# Nanobody design against a bacterial S23 ribosomal protein

Target, bacterial S23 ribosomal protein (possibly a single domain): MYKALRELRDFGFRDQITRSGLSIPSNIAEGMSRFSNKDKRHFLVIARGSCAELRTQVYIGIEIGYINEQQGRHWLQETRDISAMLHGLITTLNDEQNAAS

Starting binder, a 124-residue nanobody: EVQLVESGGGLVQPGGSLRLSCAASGRSLDDFIMGWYRQAPGKGRELVAGILGGEGLKGYADSVKGRFTISRDNAKNTLYLQMNSLRPEDTAVYYCAFRDLLVLVLSGGDGTYWGQGTLVTVSS

Backbone model:
């Protein structure tokens, strides 16, 4: 994303969307460094929220011509795949929380 | 640079079991968010199961929870999907995927590696 948007001159849009994209792996890494399942889940929920924010920003970027349509559709599909993964991981942490009482 | 080799698909009766394998070469499994996805004819791709590289936290789609188990063997650099209690609705092409989120964020296109797919048919 950073390299693909390097030439975009709307720095406000570029900064917002690249921050959203970076937040996904950053919050996954933060959650996995935590000891408790509650803390792990918290950061995965943040990552999932960033993924939804990114999806909206990619859609807007396509519509206003900032993002190439083929590249944008690829990113939209990636956000769906990543969101499904995060949902599954969050659900596992909920189940482990209940089992551990 | 990363190559994924899938195996283990086939035809099985309802209630049967299959084990899918995805052997990776080129890089350690610890670098990836890994998973199995499936696509039935005329439908979109859906997550089946996933596992984080480092710590190995696992996640499952609701439709397969309790029936499927994802696992990995770091010594063999291989991802597995054990599928038990198979149903006709599990019929699909199954794909393994290895996703490097940092490469995706930096470049926007080359951070996810896919296998070629393996067909699983569950039919009486």
């Amino acid at each position: 994303m950073y390299k693909a948007l390097r030439e975009l001159r709307d720095f406000g849009f570029r900064d917002q969307i690249t921050r959203s994209g970076l937040s996904i792996p950053s919050n996954i890494a933060e959650g996995m460094s935590r000891f408790s399942n509650k803390d792990k889940r918290h950061f995965l929920v943040i990552a999932r929220g960033s993924c939804a924010e990114l999806r909206t920003q990619v859609y807007i970027g396509i519509e206003i011509g900032y993002i190439n349509e083929q590249q944008g559709r690829h990113w939209l599909q990636e956000t769906r795949d990543i969101s499904a993964m995060l949902h599954g991981l969050i659900t596992t942490l909920n189940d482990e929380q209940n089992a551990a009482s | 640079e990363v190559q994924l080799v899938e195996s283990g698909g086939g035809l099985v009766q309802p209630g049967g079991s299959l084990r899918l394998s995805c052997a990776a070469s080129g890089r350690s499994l610890d670098d990836f968010i890994m998973g199995w996805y499936r696509q039935a004819p005329g439908k979109g791709r859906e997550l089946v199961a996933g596992i984080l590289g480092g710590e190995g936290l696992k996640g499952y789609a609701d439709s397969v929870k309790g029936r499927f188990t994802i696992s990995r063997d770091n010594a063999k650099n291989t991802l597995y999907l054990q599928m038990n209690s198979l149903r006709p609705e599990d019929t699909a092409v199954y794909y393994c995927a290895f996703r490097d989120l940092l490469v995706l964020v930096l470049s926007g296109g080359d951070g996810t590696y896919w296998g070629q797919g393996t067909l699983v048919t569950v039919s009486s």

The site was largely helical. Target Pro25, Ile28, Met32, Ile82, Met85 and Leu89 formed a hydrophobic surface, bordered by the charged Lys40, Glu78, Asp81 and Asp95. The nanobody covered it with its CDR loops and part of its framework, and CDR3 also reached the target's N-terminus. Numbering is sequential along each chain and follows no antibody scheme.

Nothing was tested experimentally, so all structures and effects on binding are model predictions. Each trial changed two binder residues in the parent, the best design up to that point.

## Trial 1: Leu57→Ile and Gly59→Ser

In CDR2, Leu57 rested against target Met32, Leu89 and Leu93, while Gly59 grazed Gly88, Leu89 and Thr92. The pair was predicted to weaken binding and was dropped. Ile57 kept the same partners and Ser59 settled against target Gly88 and Leu89, but binder Leu47 lost target Ala84. These small differences did not clearly explain the result.

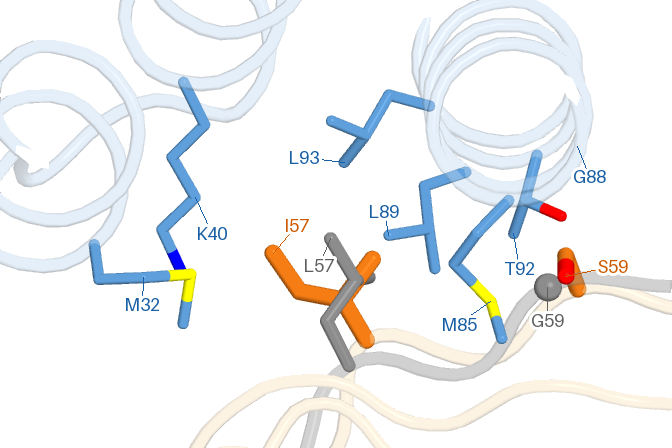
Leu57→Ile and Gly59→Ser, with old side chains gray, new ones orange and target residues, including Met32, Gly88 and Leu89, blue. In every panel, a dashed line is a polar contact in that particular model; the description keeps to bonds found in a majority of the models.

## Trial 2: Leu101→Ala and Ser107→Gly

CDR3's Leu101 lay against target Pro25 and Ile82, and Ser107 brushed Met1, Lys3 and Ala4. Predicted binding weakened. Ala101 hardly reached target Pro25, Gly107 made only light contact, and binder residues 104 and 105 lost backbone hydrogen bonds to the target's N-terminus. Less hydrophobic burial and a floppier loop could both have contributed.

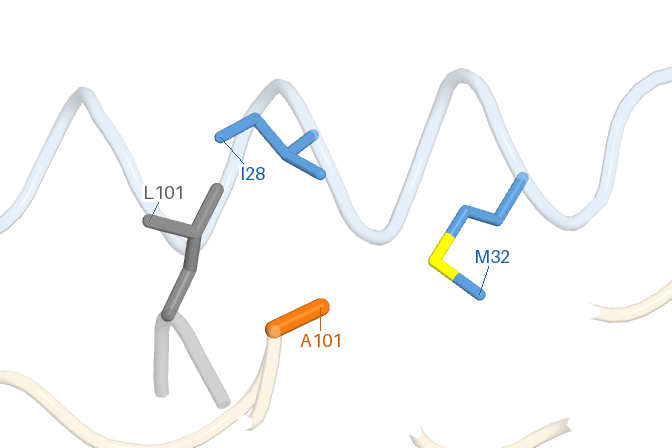
Leu101→Ala near target Ile28 and Met32, with the parent laid onto the new pose.

## Trial 3: Leu52→Phe and Gly59→Glu

Leu52 of CDR2 nestled among target Ile28, Met32 and Leu89, and Gly59 lay lightly against the helix bearing Gly88. The model predicted much weaker binding and could not place the variant reliably. With no trustworthy contacts to read, crowding by either larger side chain remained only a plausible explanation.

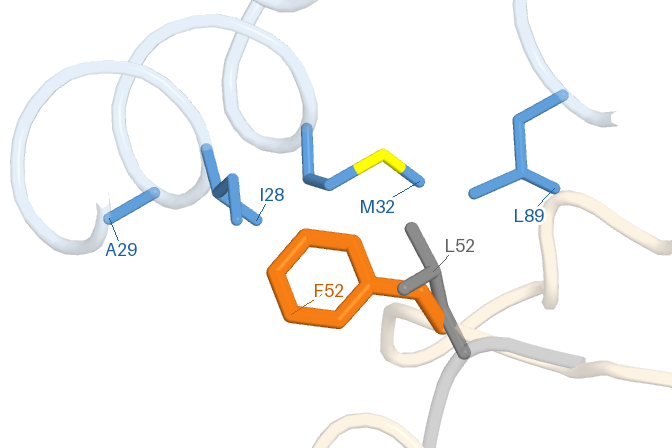
Leu52→Phe beside target Ile28, Met32 and Leu89.

## Trial 4: Gly108→Ile and Thr112→Tyr

Within CDR3, the Gly108 backbone hydrogen-bonded to target Trp75, and Thr112 to Glu78. Together the changes were predicted to weaken binding. Ile108 leaned on target Met1 and Trp75 without the hydrogen bond, while Tyr112 lay against Glu78 and bonded to Asp81. Binder Leu101 and Leu104 both lost contacts, suggesting that the added bulk disturbed the loop's fit.

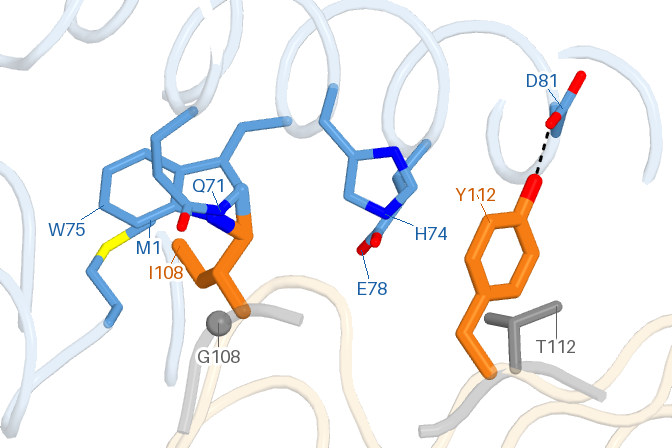
Gly108→Ile and Thr112→Tyr with target Met1, Trp75, Glu78 and Asp81.

## Trial 5: Ile33→Met and Arg99→Ile

Ile33 in CDR1 touched target Met85. Arg99 in CDR3 formed salt bridges with target Glu78 and Asp81 and leaned on Ile82. This pair was predicted to strengthen binding, and the variant became the parent.

Met33 reached target Ile28 and Leu86 as well as Met85, and Ile99 kept Ile82 while giving up the salt bridges. Binder Tyr60 and Lys65 gained hydrogen bonds to target Thr92 and Thr91, although Lys58 lost its bond to Thr92. Fuller hydrophobic coverage may have outweighed the ion pairs, which often contribute little when exposed to water. Neither change was tried alone, so the credit belonged to the pair.

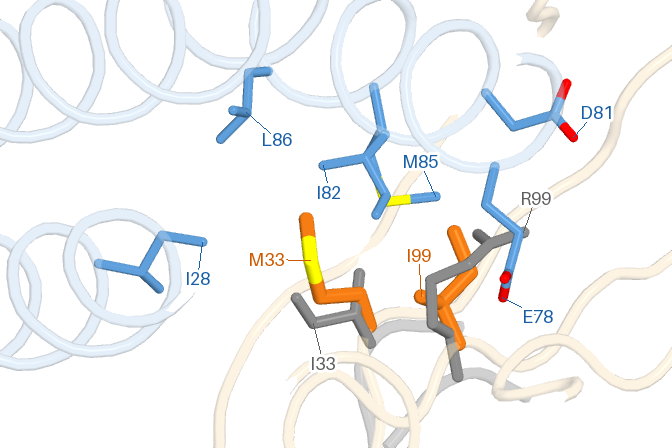
Ile33→Met and Arg99→Ile with target Ile28, Glu78, Asp81, Ile82 and Met85.

## Trial 6: Gly59→Thr and Leu104→Lys

Gly59 skimmed target Gly88, Leu89 and Thr92. Leu104 in CDR3 lay on target Trp75 and made a backbone hydrogen bond with Met1. The prediction was for weaker binding. Thr59 gained hydrogen bonds to target Gly88 and Thr92, but the pose shifted, binder Leu52 and Leu57 lost hydrophobic partners, and Lys104 found no stable contact. The new polar bonds apparently could not repay those losses.

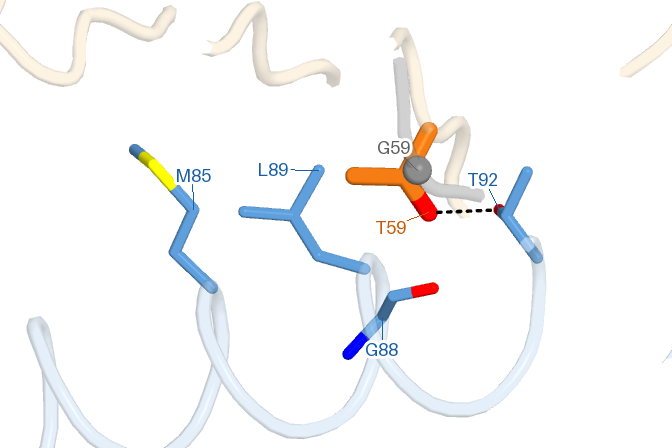
Gly59→Thr beside target Gly88, Leu89 and Thr92.

## Trial 7: Leu104→Ile and Val105→Asp

Leu104 contacted target Met1 and Trp75. Val105 paired its backbone with target Met1 and Tyr2, and its side chain met Tyr2, Leu22 and Pro25. These changes were predicted to weaken binding. Both new residues made only glancing contact and lost the backbone bonds. Aspartate is costly to bury among nonpolar groups, and isoleucine's different branching may also have fitted poorly.

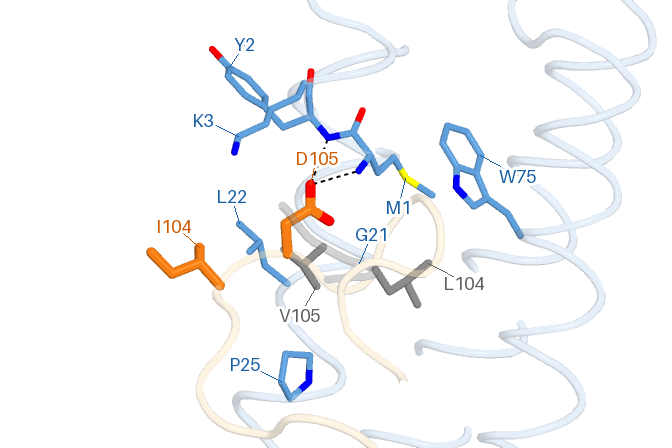
Leu104→Ile and Val105→Asp with target Met1, Tyr2, Leu22, Pro25 and Trp75.

## Trial 8: Gly59→Asn and Ser107→Pro

Both old residues touched the target lightly, Gly59 around Gly88 and Ser107 at the N-terminus. A large loss of binding strength was predicted. Asn59 pressed against target Gly88 and Leu89, Pro107 skimmed Thr18 and Trp75, and the shifted pose lost the hydrogen bonds from binder Tyr60 and Lys65. Proline may have distorted CDR3, or asparagine may have displaced CDR2.

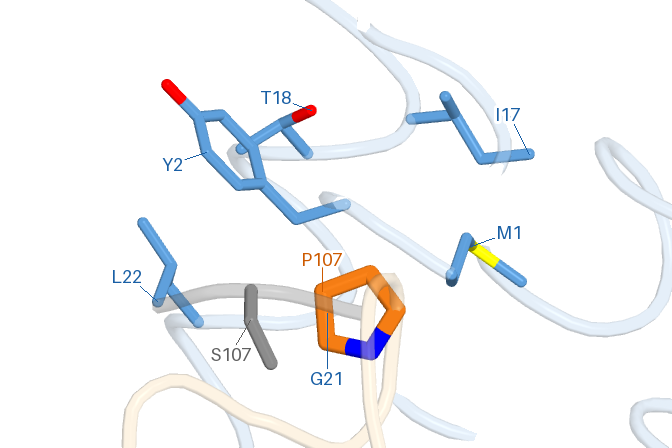
Ser107→Pro near target Met1, Tyr2 and Thr18, with the parent laid onto the new pose.

## Trial 9: Gly109→Asp and Gly111→Ala

In CDR3, Gly109 brushed target Trp75 and Glu78, and the Gly111 backbone hydrogen-bonded to Glu78. The model predicted stronger binding, so both changes were carried into the new parent. Asp109 only grazed target His74 and Glu78, and Ala111 kept the backbone bond, leaving the gain unexplained by contacts. Replacing two glycines may have steadied the loop in its bound shape.

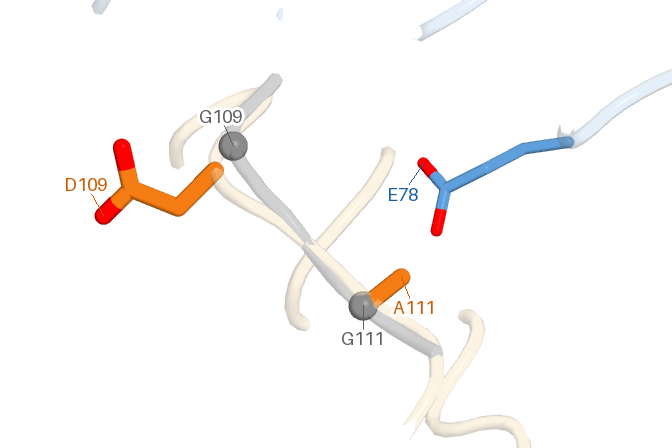
Gly109→Asp and Gly111→Ala near target Glu78.

## Trial 10: Leu29→Ile and Glu55→Asp

CDR1's Leu29 had no lasting target contact, while CDR2's Glu55 formed a salt bridge with target Lys40. Binding was predicted to weaken. Ile29 stayed clear of the target and Asp55 kept the bridge, but binder Leu57 lost target Met32. The shorter acid might have tugged CDR2, though the contacts offered little evidence.

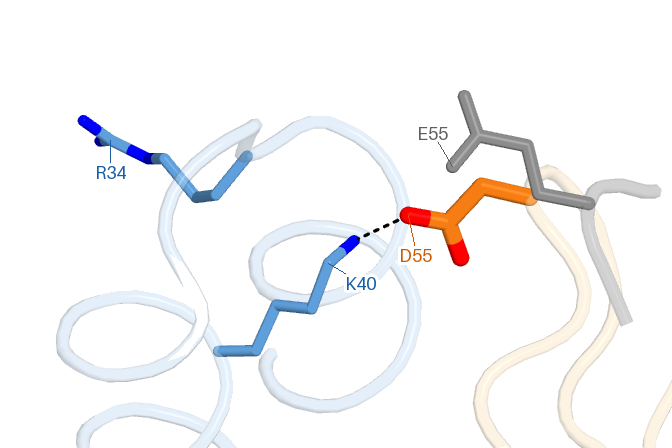
Glu55→Asp with target Arg34 and Lys40.

## Trial 11: Gly59→Ser and Leu106→Val

Gly59 sat lightly against the target helix around Gly88, and Leu106 of CDR3 paired its backbone with target Tyr2 and Lys3. This combination was predicted to weaken binding. Val106 preserved the pairing and added contact with Lys3. Ser59 again met target Gly88 and Leu89, while binder Tyr60 and Lys65 lost their hydrogen bonds. As in trial 1, even serine may have taken up too much room.

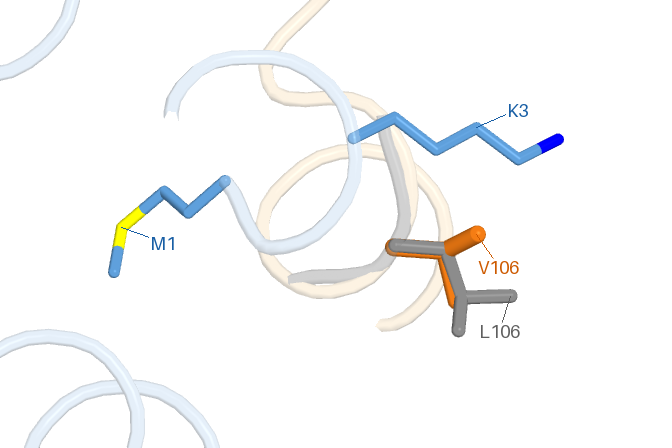
Leu106→Val beside target Met1 and Lys3.

## Trial 12: Leu104→Gln and Leu106→Asp

These leucines held target Met1, Tyr2 and Lys3 through backbone bonds, and Leu104 also covered Trp75. Predicted binding fell sharply. Neither Gln104 nor Asp106 kept a stable target contact. Although the lost hydrogen bonds belonged to the backbone, the hydrophobic side chains had probably helped hold this segment where it could form them.

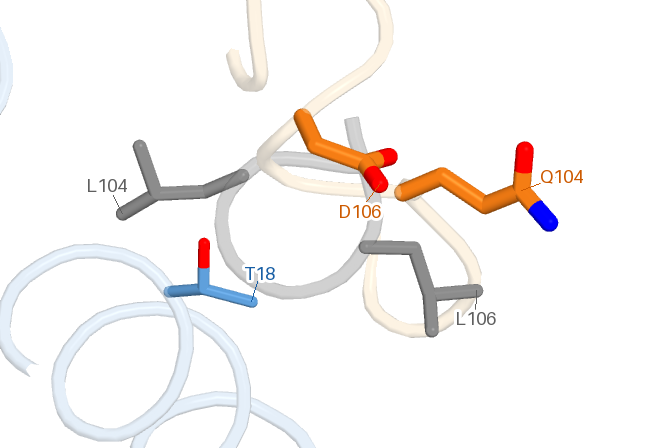
Leu104→Gln and Leu106→Asp near target Thr18, with the parent laid onto the new pose.

## Trial 13: Val105→Gln and Asp110→Arg

Val105 engaged the target's N-terminus, Leu22 and Pro25. Asp110 in CDR3 hydrogen-bonded to target His74 and sat close to the like-charged Glu78. The pair was predicted to weaken binding greatly. Gln105 kept target Leu22 and Pro25 but lost the backbone pairing. Arg110 lost the His74 bond and formed no salt bridge with Glu78, so reversing the charge apparently bought nothing to offset the losses.

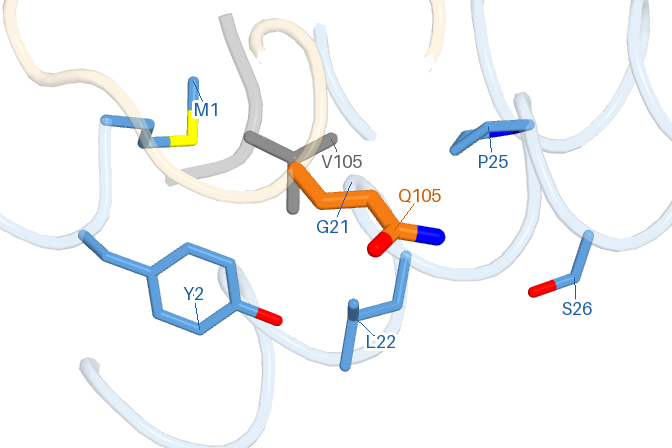
Val105→Gln among target Met1, Tyr2, Leu22 and Pro25.

## Trial 14: Lys58→His and Gly108→Trp

CDR2's Lys58 grazed target Leu89 and Thr92, and Gly108 bonded through its backbone to Trp75. Far weaker binding was predicted. His58 remained peripheral, while Trp108 wedged among target Met1, Ile24, Leu54, Glu78, Thr79 and Ile82. The Trp75 bond vanished, and binder Ile99 and Leu101 lost target Ile82 and Ile24, respectively. As in trial 4, bulk at 108 seemed to gain contacts at the expense of existing ones.

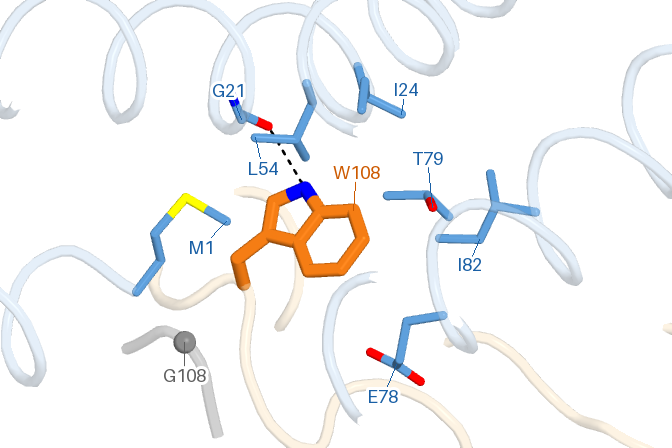
Gly108→Trp among target Met1, Ile24, Leu54 and Ile82, with the parent laid onto the new pose.

## Trial 15: Leu52→Pro and Asp109→Lys

Leu52 sat against target Ile28, Met32 and Leu89, whereas Asp109 just reached His74 and Glu78. The changes were predicted to weaken binding severely, and no dependable pose emerged. Proline may have removed hydrophobic contact and bent CDR2, but the charge reversal's share could not be separated.

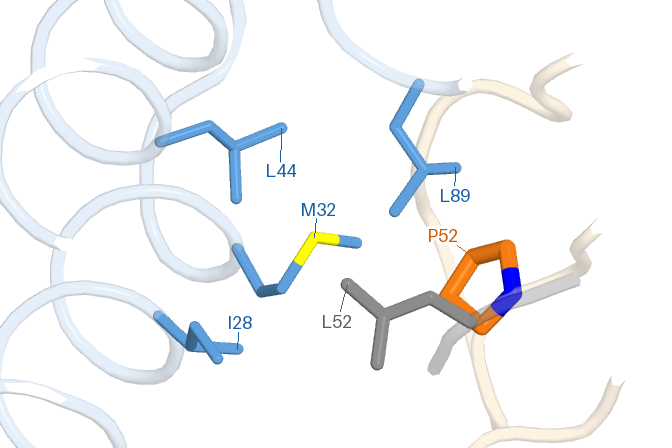
Leu52→Pro near target Ile28, Met32 and Leu89, with the variant laid onto the parent's pose.

## Trial 16: Gly50→Arg and Leu57→Ser

Gly50 in CDR2 skimmed target Met85 and Leu89, and Leu57 covered Met32, Leu89 and Leu93. Predicted binding was much weaker, with the variant's placement uncertain. Arginine would presumably force bulk and charge into a tight nonpolar space, while serine would leave hydrophobic surface uncovered.

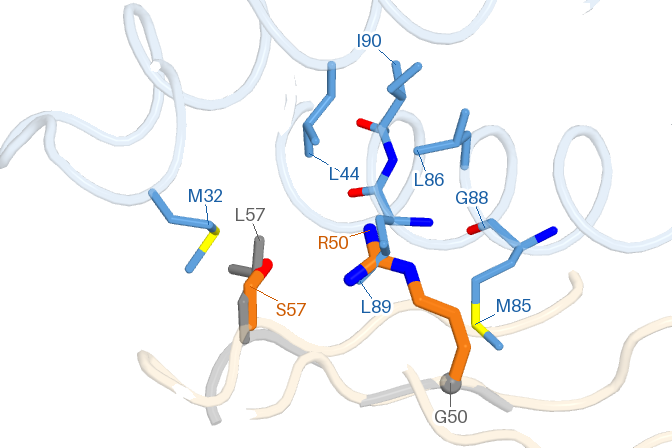
Gly50→Arg and Leu57→Ser near target Met32, Met85 and Leu89, with the variant laid onto the parent's pose.

## Trial 17: Gly50→Phe and Gly59→Val

Both glycines faced the target helix running from Met85 to Thr92. The model predicted a steep loss of binding and gave no reliable arrangement of the complex. Both replacements were hydrophobic, which suggested that space, more than polarity, was limiting at one or both positions.

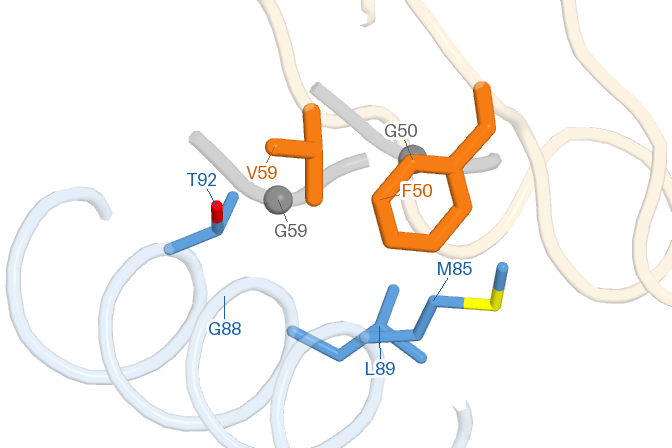
Gly50→Phe and Gly59→Val beside target Met85, Gly88, Leu89 and Thr92.

## The final design

The best design came from trial 9 and carried Ile33→Met, Arg99→Ile, Gly109→Asp and Gly111→Ala. It was predicted to bind much more strongly than the start, with moderate confidence in the modelled interface.

Final sequence: EVQLVESGGGLVQPGGSLRLSCAASGRSLDDFMMGWYRQAPGKGRELVAGILGGEGLKGYADSVKGRFTISRDNAKNTLYLQMNSLRPEDTAVYYCAFIDLLVLVLSGDDATYWGQGTLVTVSS

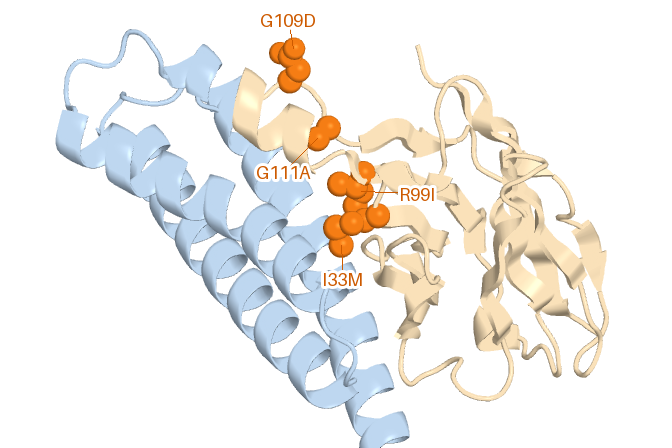
The final complex, with the target pale blue, the binder pale orange and the side chains that differ from the start as orange spheres.

## What this target wants from a binder

Because the changes came in pairs, preferences at single positions are inferences. The predictions favored aliphatic side chains over the target's hydrophobic surface: binder Met33, Leu52 and Leu57 against Ile28, Met32, Met85 and Leu89, and binder Ile99 and Leu101 around Pro25 and Ile82. They also favored hydrophobic residues at binder positions 104 to 106, whose backbone paired with the target's N-terminus.

Polar contacts ringed this core. Binder Arg45, Glu55 and Lys65 met target Asp81, Lys40 and Asp95, while binder residues 110 to 112 bonded to target His74 and Glu78. The Arg99 salt bridges were dispensable when Ile99 came with Met33, and Asp109 with Ala111 was preferred to two glycines.

The predictions argued for keeping glycine at binder positions 50, 59 and 108, where every variant with a side chain fared worse. They disfavored polar or charged residues at 104 to 106, shrinking Leu57 or Leu101, phenylalanine or proline at 52, and glycine or proline at 107. Added contacts were a poor guide when they displaced those already in place.